# Shaping a minibinder against a dihydropyrimidine dehydrogenase domain

The starting design was a 74-residue minibinder that laid a strand and a helix against its target, a dihydropyrimidine dehydrogenase domain-containing protein from Pseudomonadota. Every structure and effect reported here comes from computation, not measurement.

Target sequence: MTERMLKFVSLAQAMPDKRPAPQRRTDFDEIYRAFAQEKAAEQASRCSQCGVPFCQIHCPLQNNIPDWLRLAAEGRWEEAYAVSSSTNSMPEICGRICPQDRLCEGNCVIEKGFESVTIGAVEKHITDLAWARGWIKPITPPLERDQSVGIIGAGPAGLACAERLRRKGYQVAIYDRYDRIGGLLIYGIPNFKLEKDVVLRRGQRLIESGVKFHMNVDVGRDITLGALRQRMMRC

Starting design: GRLLELNVKIISSKGILDSMIVLVSLYEDDDDDDIREIIQIVLDGAKEGWEMLRDDDDDSYEIIIEAEEFFEDN

In silico complex, binder last:
Amino acid sequence: MTERMLKFVSLAQAMPDKRPAPQRRTDFDEIYRAFAQEKAAEQASRCSQCGVPFCQIHCPLQNNIPDWLRLAAEGRWEEAYAVSSSTNSMPEICGRICPQDRLCEGNCVIEKGFESVTIGAVEKHITDLAWARGWIKPITPPLERDQSVGIIGAGPAGLACAERLRRKGYQVAIYDRYDRIGGLLIYGIPNFKLEKDVVLRRGQRLIESGVKFHMNVDVGRDITLGALRQRMMRC
Amino acid sequence: GRLLELNVKIISSKGILDSMIVLVSLYEDDDDDDIREIIQIVLDGAKEGWEMLRDDDDDSYEIIIEAEEFFEDN
């Protein structure tokens, strides 16, 4: 641990390089390039392992940031993903869109004397690597339940509930009036902050996990809530 | 059998920030503790996120969960 941590004194903060502005203006793809794997481990090693940790305390999901930063610094990427995803169903989305300067990064103990750890960029790297390596698999719950759950709304809350319920073995269906999974992640956040494919792969994983998606169904218009209740009772 | 319906809203002084309806088909003797716990966990995280990011002039954020049950003869 000590060999791979506490390097904030000798290593400056770094973000991944930005893509050139002219290219970004024409393709509207994400602003930053991916970290090289060695660079991500170096940035993770800047964590002081402070014992507090204010980064975790100031995360709405109570993300165990110091532990996966240590694992990343040691090159233990699959374990880092397992820890990062233990409280967070979409870490690579959080790494792209969270205002870390007001949350985990803004409250990092080294921020005042040094620049903070680039927590969001490392989180994004861990999870994008996990996707590339096939570590993020469809959910296979230890027990299949007979009970059905219908969720009206395919936004972030609906997707998070669907994932957790599916892990518990419930049979889950989601209904949404729009044609794409993700809600505001798709329709409200520009592509340069969050590429749509990043959202859609999370939806596809839920489909492969057995979650049924009924898109373009406006509950209250295309089917009444009462009719949906009756359909659910028959199951 | 019975159906549990949870109507869920996250509200601020600026309006409804997020909402969903969750319908759960249950046997008569099933408990719904797991369902309620999962929903509460997801929404507590969302509420805490909104509270941490609110502007100085915002009111506190509120989660409203309204539950209703329907039975087979309904």

The binder's second strand paired with a target strand, with Ile21, Leu23 and Ser25 making backbone hydrogen bonds to target Ile152, Gly150 and Ser148. On the binder's helix, Ile35, Ile38 and Val42 covered the target surface from Ala157 to Tyr170. Further along, binder Glu48 and Met52 reached target Pro60, while binder Leu3, Glu5 and Phe70 gathered around target Arg229.

## Trial 1

The mutations p.Ile38His/p.Glu48Asp/p.Phe70Tyr were predicted to stabilize the complex greatly, and the pose shifted. Where Glu48 had rested on target Pro60, Asp48 formed a salt bridge with target Arg164 and hydrogen bonds to Ser89, giving its carboxylate both a countercharge and donors. His38 left target Arg164, Leu165 and Lys168 to hydrogen-bond with Tyr170, and Tyr70 added a hydrogen bond to target Arg229. No single mutation could take the credit, and all three were carried forward.

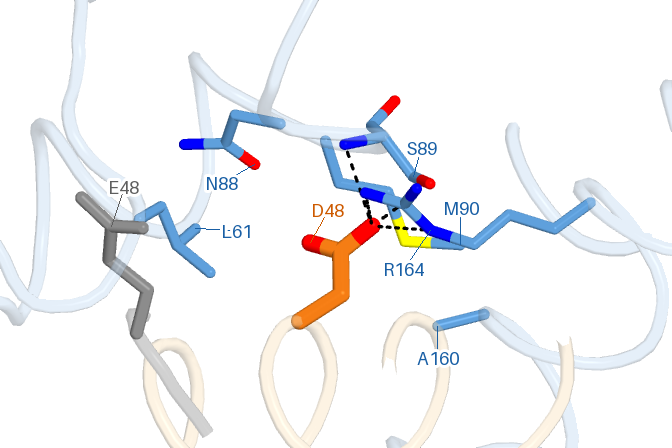
Binder p.Glu48Asp near target Ser89 and Arg164, with the old binder laid onto the new pose, the old side chain gray, the new one orange and target residues blue. Throughout, dashed lines are the polar contacts of just the one model drawn; only those that persist from model to model count as bonds in the text.

## Trial 2

With p.Asp18Gln/p.His38Ile, the complex was predicted to be stabilized further. Gln18 traded a hydrogen bond to the backbone of target Ala157 for packing on Leu184, perhaps suiting this nonpolar neighborhood better without a charge. The restored Ile38 only grazed target Tyr170, so the histidine's hydrogen bond appeared dispensable. Binder Val24, Trp50 and Met52 gained contacts with target Tyr170, Ala157 and Ile97, respectively. This became the best design so far.

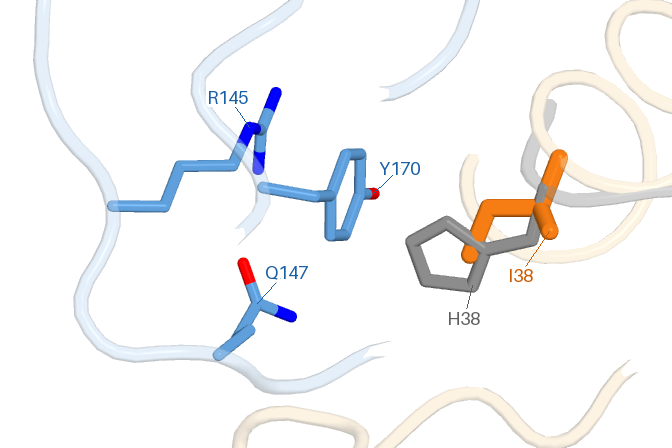
Binder p.His38Ile beside target Arg145, Gln147 and Tyr170.

## Trial 3

Predicted stability hardly moved with p.Leu3Val/p.Val24Leu/p.Asp55Ser, which were not kept. The shorter Val3 lost target Arg229 but still met Met232 and Met233. Leu24 covered target Val149 and Tyr170 as valine had, suggesting room for either aliphatic side chain. Ser55 gave up only a faint contact with target Arg102.

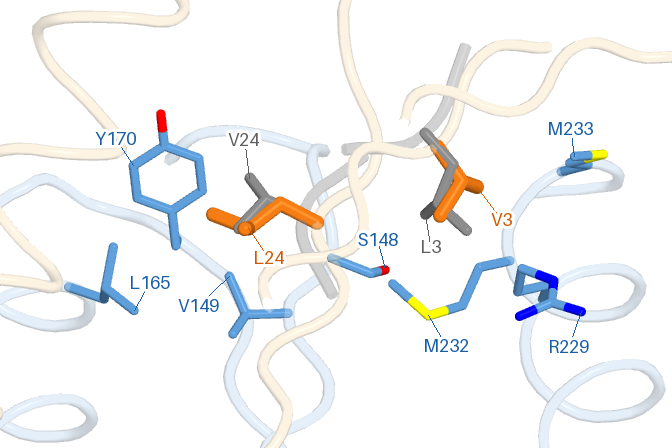
Binder p.Val24Leu and p.Leu3Val with target Val149, Tyr170, Met232 and Met233.

## Trial 4

The pair p.Glu5Ile/p.Ile41Val was predicted to leave the complex about as stable as the best design so far, and was set aside. Ile5 replaced a salt bridge to target Arg229 with simple packing. Val41 stayed on target Arg164 and Leu165 but no longer reached Lys168, which paired with binder Glu37. The Arg229 bridge seemed inessential, though the new one may have compensated.

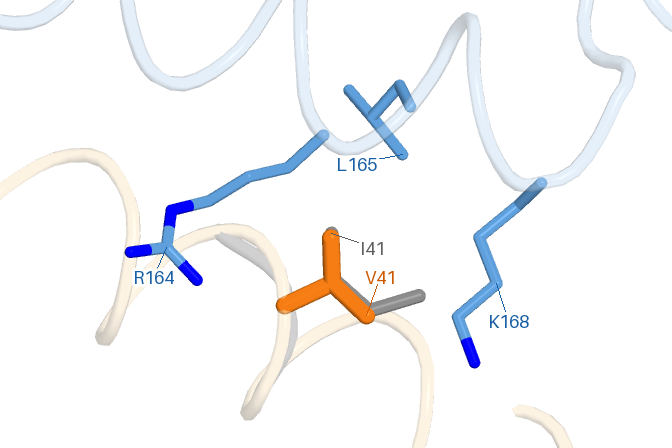
Binder p.Ile41Val against target Arg164, Leu165 and Lys168.

## Trial 5

No appreciable change was predicted for p.Gln18Ile/p.Glu37Tyr/p.Met52Gln, and they were dropped. Met52 had lain among target Met90, Ile93, Cys94 and Ile97. Gln52 retained only Met90 but hydrogen-bonded to target Asn88, possibly offsetting the lost packing. Ile18 left target Leu184 and just brushed Ala157, while Tyr37 leaned on target Lys168, which glutamate had scarcely met.

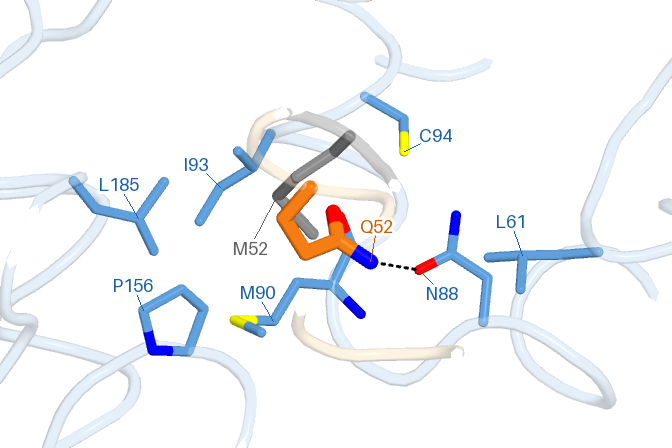
Binder p.Met52Gln among target Asn88, Met90, Ile93 and Cys94.

## Trial 6

Introducing p.Asp48Glu/p.Glu51Met had essentially no predicted effect on stability, so neither was retained. Glu48 preserved the bonds to target Ser89 and Arg164, suggesting that in this pose the carboxylate mattered more than its reach. Met51 extended from target Pro60 to Leu61, Cys94 and Cys98 without a net benefit.

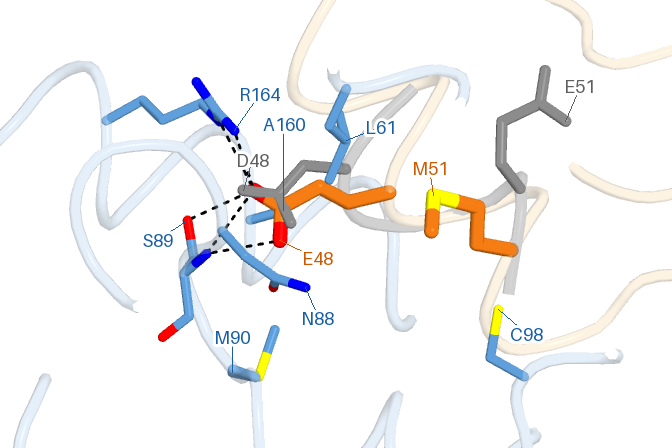
Binder p.Asp48Glu and p.Glu51Met near target Leu61, Ser89, Cys98 and Arg164.

## Trial 7

The combination p.Leu23Ser/p.Tyr70Trp was predicted to be roughly neutral and was not adopted. Ser23 lost target Leu228 but kept Met232 and the backbone bond to Gly150, which needs no particular side chain. Trp70 still lay on target Arg229 and Met233, without tyrosine's hydrogen bond.

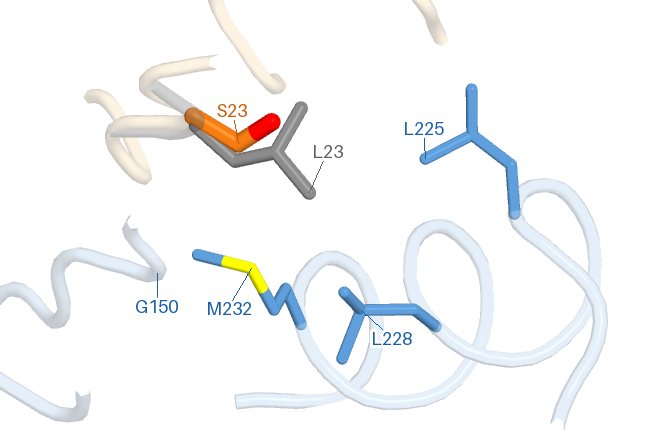
Binder p.Leu23Ser beside target Gly150, Leu228 and Met232.

## Trial 8

For p.Gln18Tyr/p.Glu72Met, the prediction was again little change, and the best design so far stood. Tyr18 packed on target Ala157 instead of Leu184. Met72 added target Gln230 to the existing Met233 contact. Both positions appeared to accept quite different chemistry.

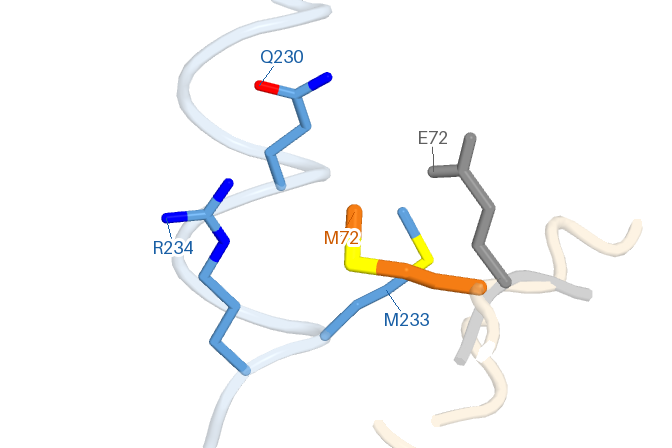
Binder p.Glu72Met near target Gln230, Met233 and Arg234.

## Trial 9

Together, p.Tyr27Phe/p.Ala46Leu/p.Lys47Arg were predicted to destabilize the complex and were discarded. Lacking a hydroxyl, Phe27 packed on target Asp146 and Gln147 but lost the hydrogen bond to Asp146. Leu46, like alanine, hardly reached target Ala157 and Cys161, and Arg47 lost lysine's faint contacts with target Pro60 and Leu61. Binder Ser25 also lost its backbone bond to target Gln147. Loosening at this end of the strand may have contributed, but no mutation was isolated.

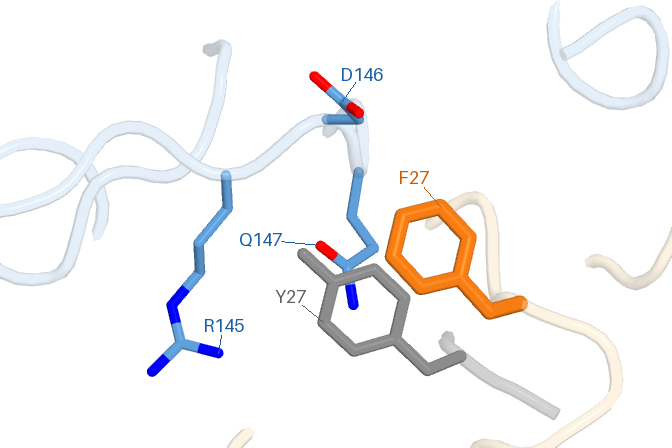
Binder p.Tyr27Phe beside target Arg145, Asp146 and Gln147.

## Trial 10

The complex was predicted to be no more or less stable with p.Ile21Val/p.Val22Ile/p.Leu53Phe, which were left behind. Val21 maintained the pairing with target Ile152, and Ile22 added target Cys161 to its Ile151 contact. Phe53 spread beyond target Pro156 and Leu184 to Ile97, Leu185 and Ile189. This hydrophobic patch had room for a ring, but the added packing brought no overall gain.

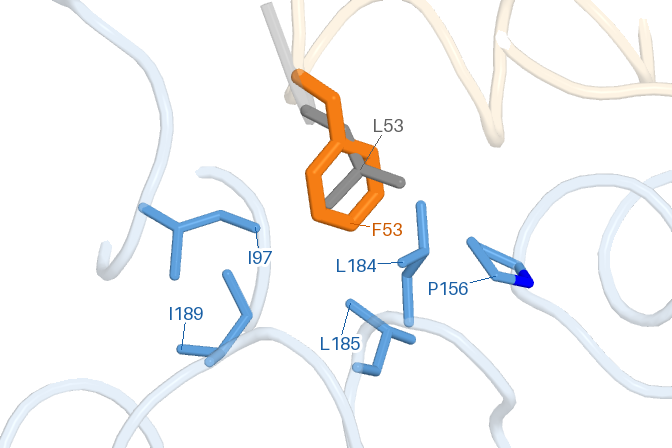
Binder p.Leu53Phe among target Ile97, Pro156, Leu184, Leu185 and Ile189.

## Trial 11

A large destabilization of the complex was predicted for p.Val24Thr/p.Val42Leu, and both were rejected. Val24 had packed on target Val149 and Tyr170, whereas Thr24 only skimmed Ser148 and Val149. Leu42 pressed on target Cys161, which valine had merely grazed, and binder Asp48 lost packing on target Asn88 and Ser89. A hydroxyl in a nonpolar site, extra bulk displacing the helix, or both could have been responsible.

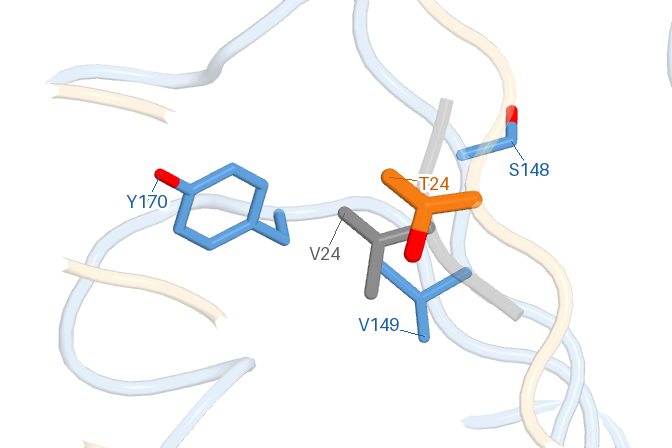
Binder p.Val24Thr facing target Ser148, Val149 and Tyr170.

## Trial 12

The mutations p.Gly1Leu/p.Ser25Tyr/p.Val42Trp were predicted to destabilize the complex severely and were not kept. No reliable pose emerged, so new contacts could not be read. Previously, Gly1 had brushed target Met233, Ser25 had hydrogen-bonded to target Gln147 and Ser148, and Val42 had sat near target Cys161 and Leu165. All three grew larger, making crowding plausible, and this was the second large loss to include a bigger residue 42.

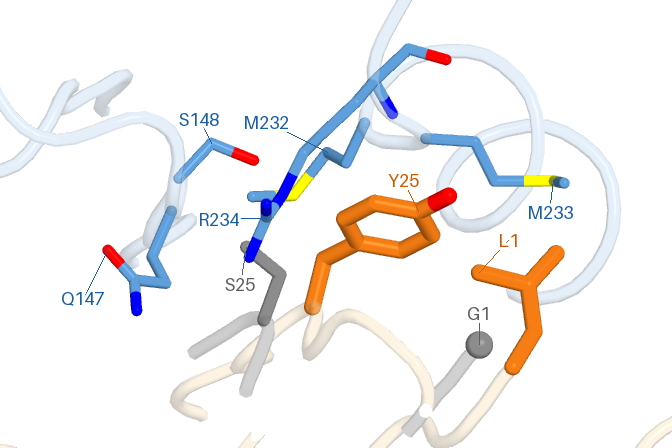
Binder p.Ser25Tyr and p.Gly1Leu with target Gln147, Ser148 and Met233.

## Trial 13

With p.Leu23Phe/p.Glu51Gln, predicted stability stayed about level, and neither was carried forward. Phe23 held the backbone bond to target Gly150 and added Ile152, Leu225 and Arg229 to leucine's contacts. Gln51 reached target Leu61 as well as Pro60. Since serine had also been tolerated at position 23, side-chain size there seemed secondary to strand pairing.

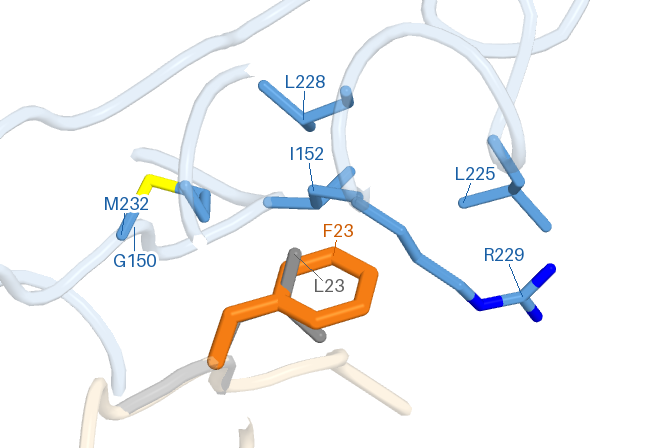
Binder p.Leu23Phe among target Ile152, Leu225, Leu228, Arg229 and Met232.

## Trial 14

Combining p.Ile21Leu/p.Trp50Met was predicted to destabilize the complex sharply, and the variant was abandoned. Its placement was too uncertain to interpret. Ile21 had paired with and packed on target Ile152, and Trp50 had touched target Ala157. Leucine favors strands less than isoleucine does, and a large ring can support a binder's own fold, but this trial could not separate those explanations.

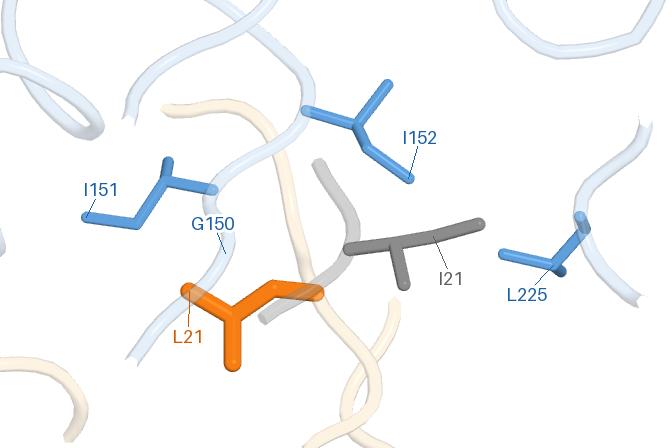
Binder p.Ile21Leu near target Ile152 and Leu225, with the variant laid onto the earlier design's pose.

## Trial 15

The pair p.Asp30His/p.Met52Ile was predicted to destabilize the complex and was not retained. His30 kept the hydrogen bond to target Gln147. Ile52 held target Met90 but lost Ile93, Cys94 and Ile97, and binder Asp48 lost its bond to the backbone of target Ser89. Gln52 had shed the same packing without a net penalty, so the branched isoleucine, unable to hydrogen-bond in compensation, may have fitted less well. A contribution from His30 remained possible.

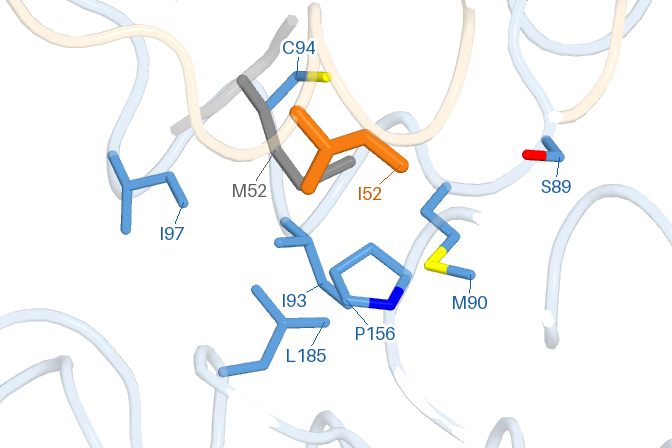
Binder p.Met52Ile beside target Ser89, Met90, Ile93, Cys94 and Ile97.

## Trial 16

Stability was predicted to be nearly unchanged by p.Ile21Leu/p.Tyr27Thr/p.Glu72Tyr, which were not adopted. Leu21 stayed paired with target Ile152 and also reached Leu225, pointing to p.Trp50Met, alone or in combination, as the likelier problem in trial 14. Tyr72 hydrogen-bonded to the backbone of target Met233 and Arg234. Thr27 lost the bond to target Asp146, and binder Ser25 lost its bond to target Gln147, so those losses alone did not readily explain trial 9.

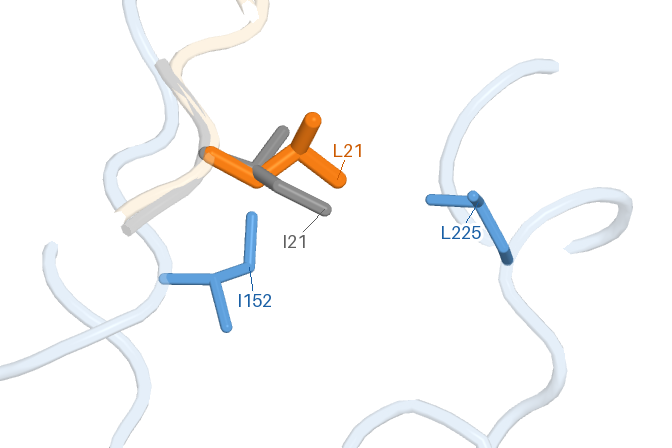
Binder p.Ile21Leu with target Ile152 and Leu225.

## Trial 17

The set p.Ile21Ser/p.Gly49Phe/p.Glu72Thr was predicted to destabilize the complex, and the best design so far remained. Ser21 still paired with target Ile152, and Thr72 still touched target Met233. Phe49 packed on target Met90, Cys94, Pro156 and Ala160, where glycine had made only glancing contacts. The contacts did not settle the cause, though a ring wedged beneath the helix or a less hydrophobic strand could each have contributed.

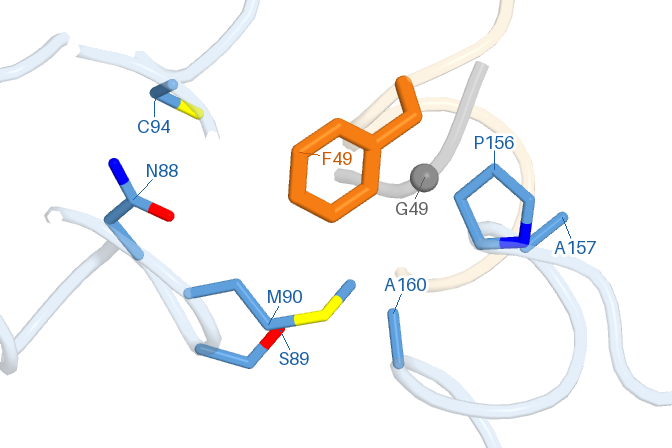
Binder p.Gly49Phe among target Met90, Cys94, Pro156 and Ala160.

## What this target wants from a binder

The best design overall came from trial 2 and differed from the start by p.Asp18Gln/p.Glu48Asp/p.Phe70Tyr. It was predicted to form a far more stable complex, with a confidently modelled interface.

Final design: GRLLELNVKIISSKGILQSMIVLVSLYEDDDDDDIREIIQIVLDGAKDGWEMLRDDDDDSYEIIIEAEEYFEDN

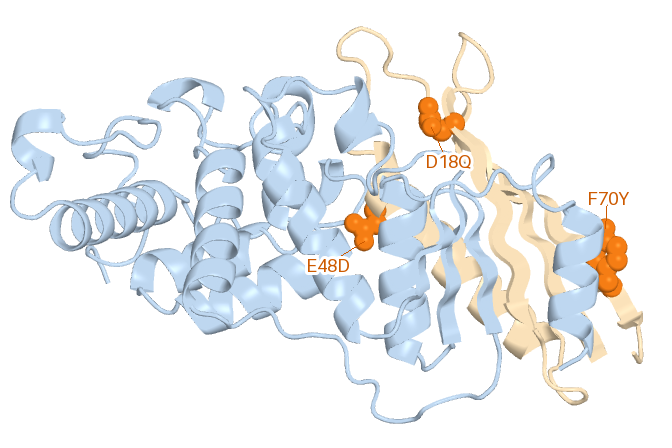
The whole final complex, with the target pale blue, the binder pale orange and side chains that differ from the start as orange spheres.

The predictions favored a binder strand paired through positions 21, 23 and 25 with target Ile152, Gly150 and Ser148. Aliphatic side chains suited binder positions 21 and 22, as did valine or leucine at 24, against target Val149 and Tyr170. Position 23 accepted small and large residues alike.

On the binder's helix, the favored designs placed a carboxylate at 48, aspartate or glutamate, between target Ser89 and Arg164. They had isoleucine or valine at 41 and retained Val42, Gly49 and Trp50. Beyond the helix, methionine or glutamine served at 52, and leucine or phenylalanine at 53. Position 18 tolerated varied uncharged residues, and an aromatic ring at 70 lay on target Arg229 and Met233.

The predictions argued for avoiding extra bulk at binder positions 25, 42 and 49, polar residues at 21 and 24, isoleucine at 52, and the loss of Trp50, although each was tested only alongside other mutations. Added hydrophobic contact at 23, 51 or 53 brought no predicted gain in the combinations tried.